Client: The target is a bacterial ThiS family protein: MTVKINIPPFFQHLTGSVKIFEAGGSTVGECLNELVRQYPEIKSKLFTRNGRLLKGLNVFINGESAYPGELARPVRDGDKLHITYVMVGG

The starting binder is a nanobody, numbered sequentially: EVQLVESGGGLVQPGRSLTLSCAASGSTLANYGVGWYRQAPGKQRELVAAILGGLLLYADSVKGRFTISRDNAKNSIYLQMNSLRPEDTALYYCAREDSDEYGGLYWGQGTQVTVSS

The two are predicted to dock like this:
């Protein structure tokens, strides 16, 4: 099972210039944990100390927002996850 | 589309300071991730500093010496560079997140900083 995570440009120096990380797992949270396990320096850029997503971070699955409850959202083989800090107006 | 123009580069002696500016036009910098990158000859472009919502990022090599800031009223970001070292010599680029292309950045043309005796 492979889910593709687009690495935010501002973090690509922490992944050895990898732009797309391929993760296993059945939820967004599991995919992000695999990314952090491989690249531990990203952990503090994604999560608070309590394991919650940082405020202002946006996660999209195939172009659709995973908000609310992002980490528990199910994923399927071939899904694309995007992480961004672009604040959408409202 | 956003257009980014850097300025403030130059030749300075080690230990001195420079302030880089990046002015945006065509679109706003407000509410977007923004940052500064640099590229030394023969090396890949590397992140120097970024503002991502409430998160400030700095390369380890510049922590404590460089400060990024944003002035939304002037649609600009800045990089205050203190205690400059020869290894800071590079072409410095301003960047903003591309909301229409995930993983993409809009870039400026760059401004050269040379730190030399």
């Amino acid at each position: 099972m492979t889910v593709k995570i687009n690495i935010p440009p501002f973090f690509q120096h922490l992944t050895g210039s990898v732009k797309i990380f391929e993760a296993g797992g059945s939820t967004v949270g599991e995919c992000l944990n695999e990314l952090v396990r491989q690249y531990p320096e990203i952990k503090s850029k994604l999560f608070t100390r309590n394991g919650r997503l940082l405020k202002g971070l946006n996660v999209f699955i195939n172009g659709e927002s995973a908000y609310p409850g992002e980490l528990a959202r199910p994923v399927r083989d071939g899904d694309k996850l995007h992480i961004t800090y672009v604040m959408v107006g409202g | 589309e956003v257009q980014l123009v850097e300025s403030g580069g130059g030749l300075v002696q080690p230990g001195r300071s420079l302030t880089l500016s990046c002015a945006a036009s065509g679109s706003t910098l407000a509410n977007y991730g923004v940052g500064w990158y640099r590229q030394a000859p023969g090396k890949q472009r590397e992140l120097v500093a970024a503002i991502l919502g409430g998160l400030l990022l700095y390369a380890d090599s510049v922590k404590g010496r460089f400060t990024i800031s944003r002035d939304n009223a002037k649609n600009s970001i800045y990089l205050q560079m203190n205690s400059l070292r020869p290894e800071d010599t590079a072409l410095y680029y301003c960047a903003r997140e591309d909301s229409d292309e995930y993983g993409g950045l809009y870039w400026g043309q760059g401004t050269q900083v040379t730190v030399s005796s």

Consultant: All the structures and binding effects we discuss are computed predictions, not measurements.

Client: The binder's Gly35, in CDR1, only grazes target Phe10. Would you expect Gly35Leu to loosen the binder's hold?

Consultant: Yes, the predicted hold loosens, and no reliable bound arrangement emerges. There may be too little room for leucine beside that ring.

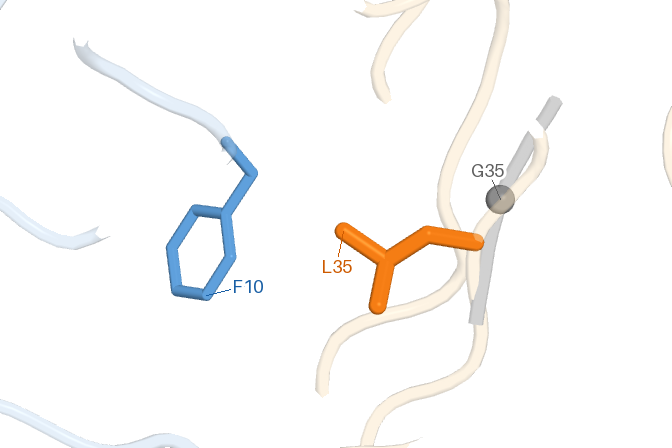
Gly35Leu beside target Phe10, with the old side chain gray, the new one orange and target residues blue. Dashes in these pictures mark polar contacts in a single prediction; a bond that most other predictions lack is treated as absent in the text.

Client: Leu52 in CDR2 rests against target Phe10, Phe11 and Tyr85, while Gly103 in CDR3 brushes target Pro9 and Gln12. Does Leu52Tyr with Gly103Phe strengthen binding?

Consultant: No, predicted binding gets weaker, and the binder's placement becomes uncertain. Either new ring might crowd the interface.

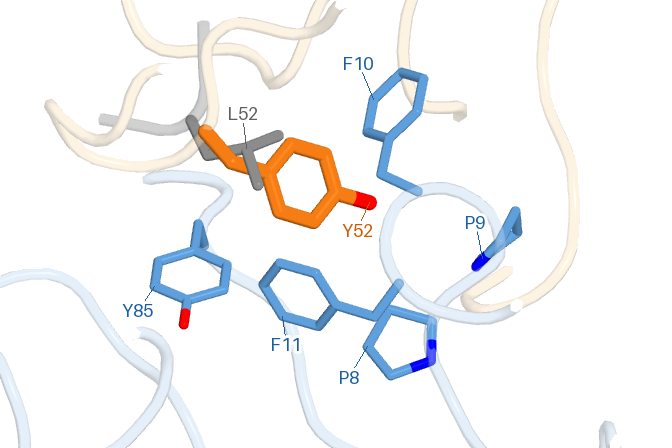
Leu52Tyr with target Phe10, Phe11 and Tyr85.

Client: Gly33 and Gly35 in CDR1 both skim target Phe10. Does the Gly33Trp, Gly35Phe candidate enhance binding?

Consultant: No, it reduces modelled binding and gives no dependable complex. As with leucine at 35, I suspect the bulk keeps target Phe10 from settling in.

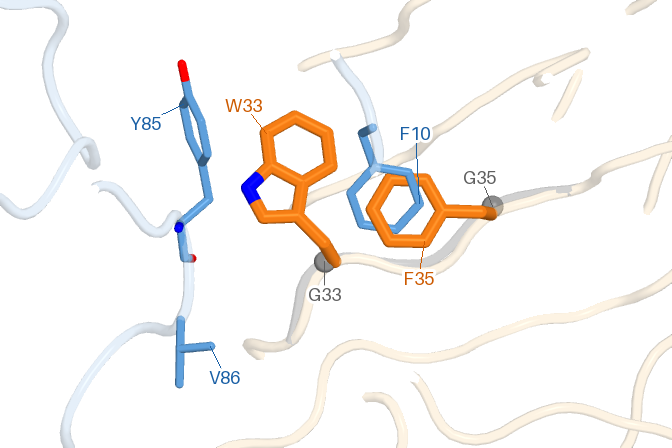
Gly33Trp and Gly35Phe overlaid on the earlier pose, with target Phe10, Tyr85 and Val86.

Client: In CDR3, Ser99 lightly touches target Val86, and Gly103 sits by target Pro9 and Gln12. Would Ser99Thr with Gly103Leu loosen the hold?

Consultant: No, the computed hold is about unchanged. Thr99 meets target Thr84 and Leu103 meets target Asn6, without evident benefit. The starting design remains the running best.

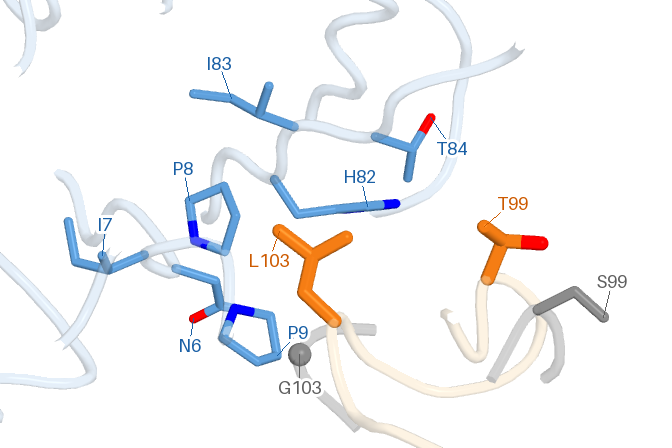
Gly103Leu and Ser99Thr with target Asn6, Pro9 and Thr84.

Client: Leu55 in CDR2 lies against target Lys45. In CDR3, Leu105 covers target Pro9 and Phe10, while Glu97 contacts target Phe10 and Val86 and hydrogen-bonds to the target's Thr84 and Val86 backbone. Do Leu55Met, Glu97Arg and Leu105Ile together strengthen binding?

Consultant: No, binding is predicted to weaken, with no trustworthy placement. Swapping a hydrogen-bond acceptor for a long, positive donor at 97 could be responsible, but so could the other mutations.

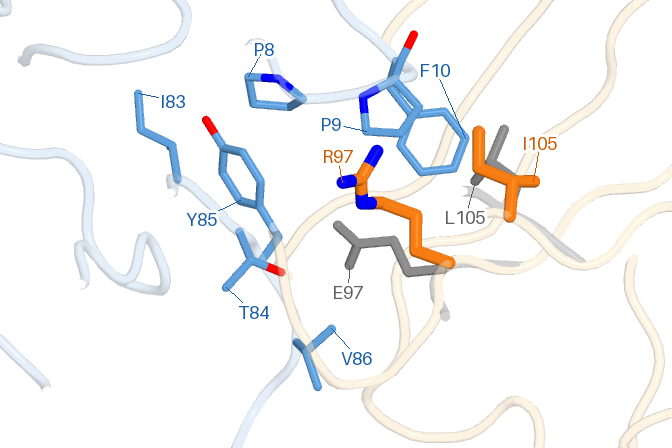
Glu97Arg and Leu105Ile overlaid on the earlier pose, with target Pro9, Phe10, Thr84 and Val86.

Client: The binder's Gly33, Glu97 and Leu105 all border target Phe10. Does the Gly33Val, Glu97Met, Leu105Phe candidate enhance binding?

Consultant: No, it reduces predicted binding, and the complex is uncertain. Methionine cannot reproduce glutamate's hydrogen bonds, and the larger neighbours may not fit.

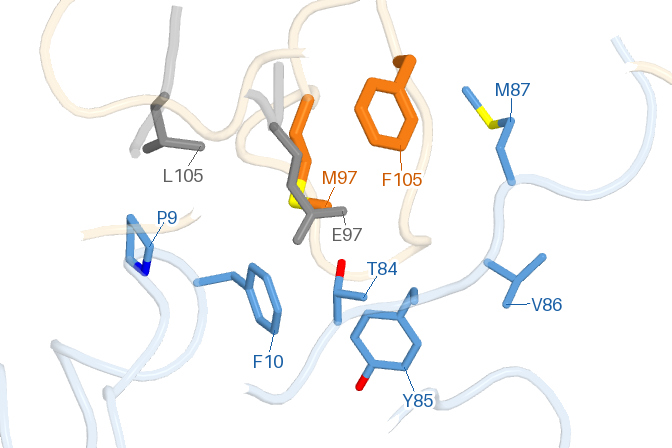
Glu97Met and Leu105Phe with target Pro9, Phe10, Thr84 and Val86.

Client: Asn31 in CDR1 shares a backbone hydrogen bond with target Met87. In CDR3, Tyr102 leans on target His82 and Gly103 grazes target Pro9 and Gln12. Would Asn31Gly, Tyr102Pro and Gly103Val loosen the hold?

Consultant: No, the modelled hold is much the same. Gly31 only brushes target Met87, while Pro102 meets target Asn6 and Val103 meets target Pro9. Gains and losses may cancel, and nothing is kept.

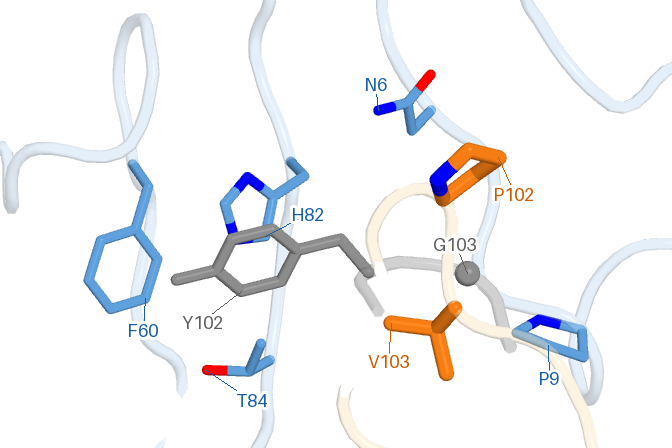
Tyr102Pro and Gly103Val with target Asn6, Pro9 and His82.

Client: Take Gly33, beside target Phe10, and Glu97, bonded to target Thr84 and Val86. Does Gly33Ser with Glu97Asp strengthen binding?

Consultant: No, computed binding gets weaker, with no clear docking arrangement. Aspartate keeps the charge but may fall short of those partners, or serine may crowd target Phe10.

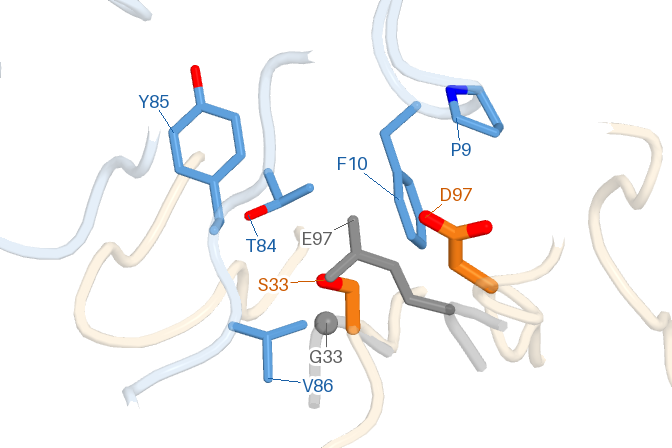
Glu97Asp and Gly33Ser with target Phe10, Thr84 and Val86.

Client: Return to Asn31, bonded to target Met87, and Gly103, near target Pro9 and Gln12. Does the Asn31Gly, Gly103Thr candidate enhance binding?

Consultant: No, predicted binding is essentially unaltered. Thr103 contacts target Asn6 and makes a backbone hydrogen bond to target Gln12. However, Gly31 merely skims target Val86, and the binder's Leu55 leaves target Lys45, possibly offsetting that gain. Neither mutation is kept.

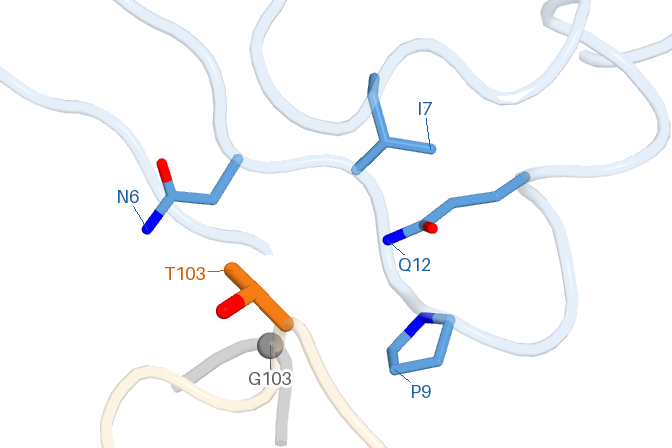
Gly103Thr with target Asn6, Pro9 and Gln12.

Client: Suppose Gly103Thr comes with Tyr102Trp, replacing the ring against target His82. Would you expect that pair to loosen the hold?

Consultant: No, it tightens the predicted hold and becomes the running best. Trp102 spans target His82 and Thr84. Thr103 contacts target Asn6 and Lys19, with the backbone bond to target Gln12. Broader coverage by CDR3 probably helps, though neither mutation is tested alone.

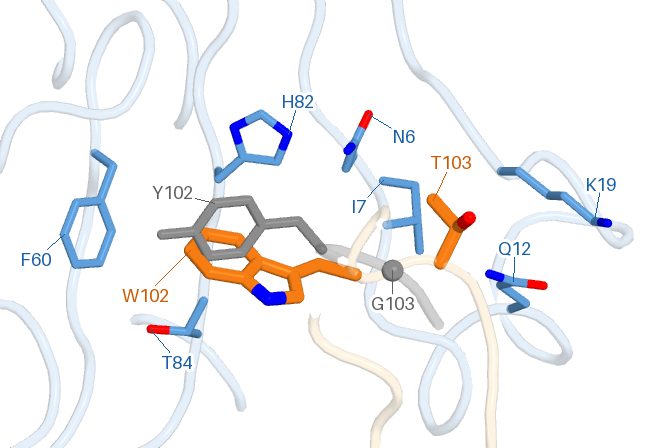
Tyr102Trp and Gly103Thr with target Asn6, Gln12, Lys19, His82 and Thr84.

Client: In that design, Ala95 of CDR3 just reaches target Phe10. Does Ala95Phe strengthen binding?

Consultant: No, modelled binding gets far weaker, and the binder cannot be placed reliably. Aromatic rings can stack, but this spot probably lacks room for another.

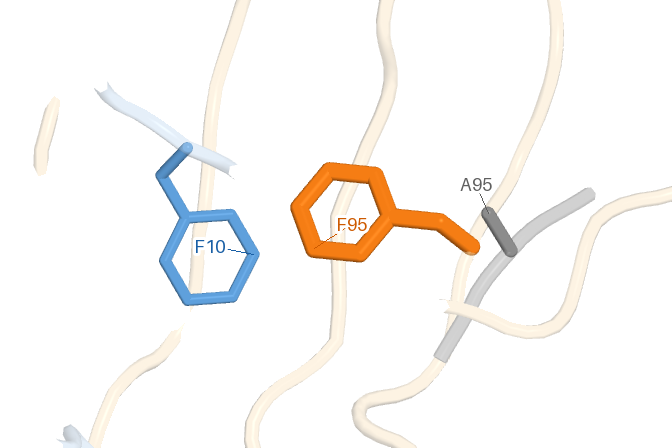
Ala95Phe with target Phe10.

Client: Ala30 and Tyr32 in CDR1 have no lasting target contact in the running best. Does the Ala30Ser, Tyr32Phe candidate enhance binding?

Consultant: No, it reduces computed binding. Neither replacement makes a steady contact either, so the contacts don't explain the loss.

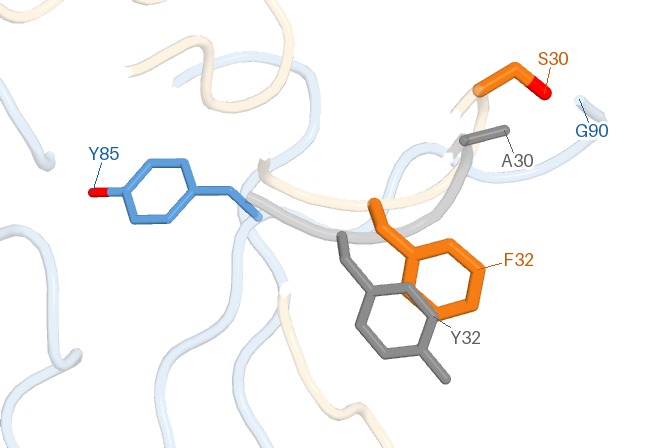
Tyr32Phe and Ala30Ser with target Tyr85 and Gly90.

Client: Leu52 sits among target Phe10, Phe11 and Tyr85. Would Leu52Val loosen the hold?

Consultant: No, the hold is predicted to tighten, and Val52 joins the running best. It touches the same aromatic residues, so I infer that its compact side chain fits them more comfortably.

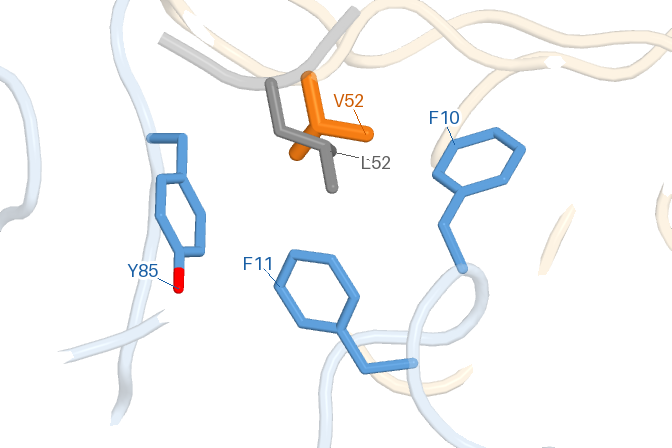
Leu52Val with target Phe10, Phe11 and Tyr85.

Client: Gly54 in CDR2 and Asp98 in CDR3 lack steady target contacts. Trp102 lies on target His82 and Thr84, and now has a backbone hydrogen bond to target Asn6. Do Gly54Tyr, Asp98Ser and Trp102Pro strengthen binding?

Consultant: Yes, they greatly strengthen predicted binding, and all are carried forward. Tyr54 reaches target Lys55 and Val88, Pro102 rests on target Asn6, and Ser98 has no steady partner. Tyrosine may bury fresh surface while proline stiffens CDR3, but the credit belongs to the set.

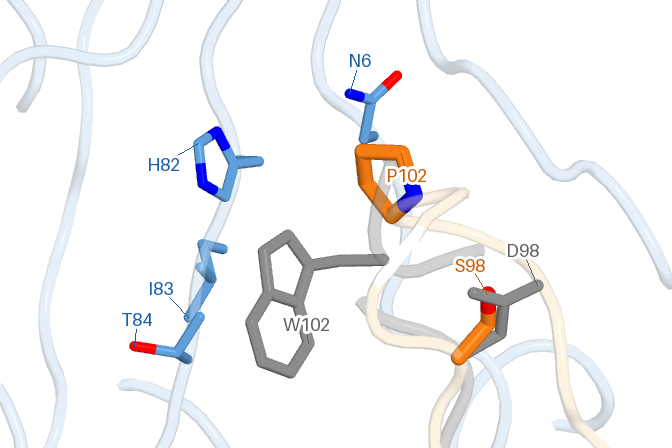
Trp102Pro and Asp98Ser with target Asn6, His82 and Thr84.

Client: Leu105 still covers target Pro9 and Phe10. Does Leu105Ile alone enhance binding?

Consultant: No, it sharply reduces modelled binding. Ile105 keeps target Pro9 but loses Phe10, although the binder's Ala95 now presses on that ring. Branching nearer the backbone probably spoils the fit that leucine provides.

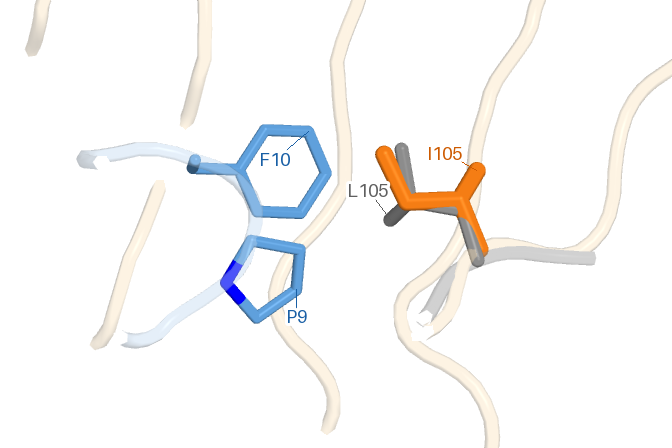
Leu105Ile with target Pro9 and Phe10.

Client: Val52 contacts target Phe10, Phe11 and Tyr85, its neighbour Gly53 skims target Tyr85, Val86 and Met87, and Ala95 grazes target Phe10. Would Val52Ile, Gly53Phe and Ala95His loosen the hold?

Consultant: Yes, the computed hold loosens greatly, with no credible bound structure. Each mutation adds bulk near the target's aromatic patch, so overcrowding is plausible.

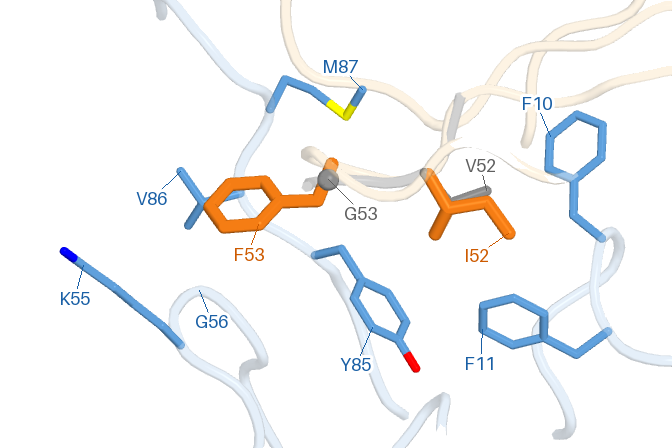
Val52Ile and Gly53Phe overlaid on the earlier pose, with target Phe10, Phe11, Tyr85 and Met87.

Client: Pro102 rests on target Asn6. Does Pro102Met strengthen binding?

Consultant: No, predicted binding gets much weaker. Met102 only brushes target Pro9, and the binder's Thr103 loses target Lys19. Proline's constrained backbone may help position its neighbour in this design.

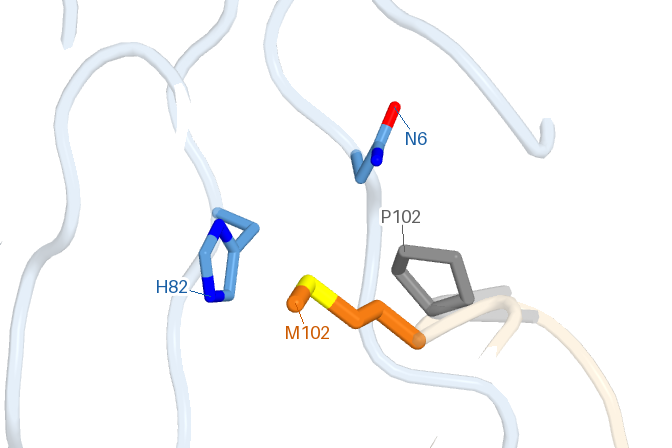
Pro102Met with target Asn6 and His82.

Client: In CDR2, Ile51 grazes target Met87 and Gly53 skims target Tyr85 through Met87, while Pro102 in CDR3 meets target Asn6. Does the Ile51Ala, Gly53Phe, Pro102Tyr candidate enhance binding?

Consultant: No, it greatly reduces expected binding. Phe53 reaches target Lys55 and Gly56, but Ala51 and Tyr102 have no stable partners, and Thr103 loses target Asn6, Gln12 and Lys19. Disengaging that stretch of CDR3 probably outweighs the new packing.

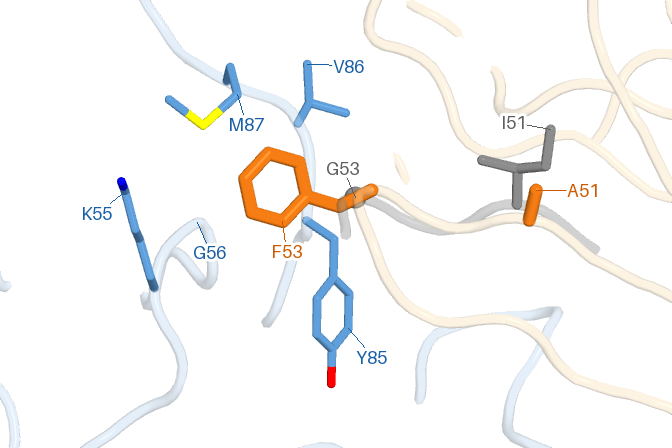
Gly53Phe and Ile51Ala with target Lys55, Gly56 and Met87.

Client: Gly104 in CDR3 lightly touches target Pro9. Would Gly104Arg loosen the hold?

Consultant: Yes, the predicted hold is far looser. Arg104 touches that proline just as lightly, so contacts offer no explanation. The loop may need glycine's backbone freedom.

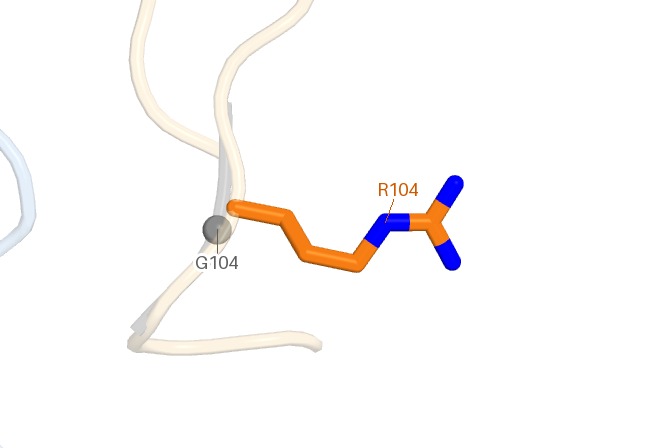
Gly104Arg, with no target residue close enough to be drawn.

Client: Which design is best overall?

Consultant: It carries Leu52Val, Gly54Tyr, Asp98Ser, Tyr102Pro and Gly103Thr, and is predicted to bind far better than the start, with a confidently modelled interface: EVQLVESGGGLVQPGRSLTLSCAASGSTLANYGVGWYRQAPGKQRELVAAIVGYLLLYADSVKGRFTISRDNAKNSIYLQMNSLRPEDTALYYCARESSDEPTGLYWGQGTQVTVSS

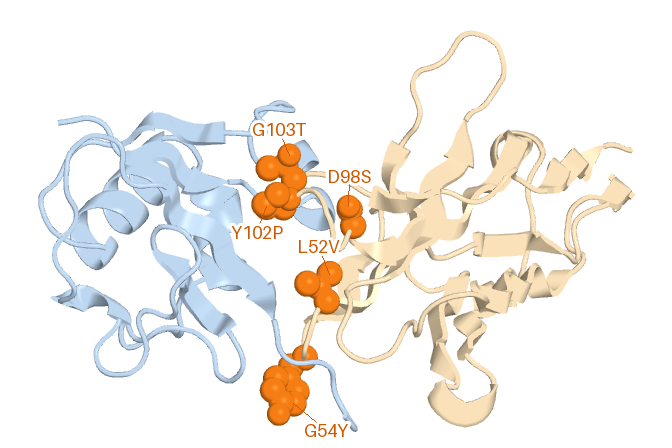
The final complex, with the target pale blue, the binder pale orange and side chains that differ from the start as orange spheres.

Client: What does this target want from a binder?

Consultant: The predictions favor a closely fitted, mostly hydrophobic cradle for target Phe10, formed by the binder's framework residues Tyr37 and Leu47 with Ala50, Val52, Glu97 and Leu105. Shape matters here: valine is preferred to leucine at 52, and leucine to isoleucine at 105. The binder's Leu55 and Leu57 extend the packing over target Phe11 and Lys45, while Tyr54, which arrives with other mutations, covers target Lys55 and Val88.

In CDR3, they favor proline at 102 against target Asn6, threonine at 103 against target Asn6, Gln12 and Lys19, and glycine at 104. Glu97 looks worth keeping, though it is never changed alone and its initial hydrogen bonds are absent from the final model.

They disfavor bulk at binder positions 35 and 95, and possibly at 33 and 53, where the evidence comes only from combinations. Avoid crowding target Phe10 or gaining new contacts at the expense of those CDR3 already makes.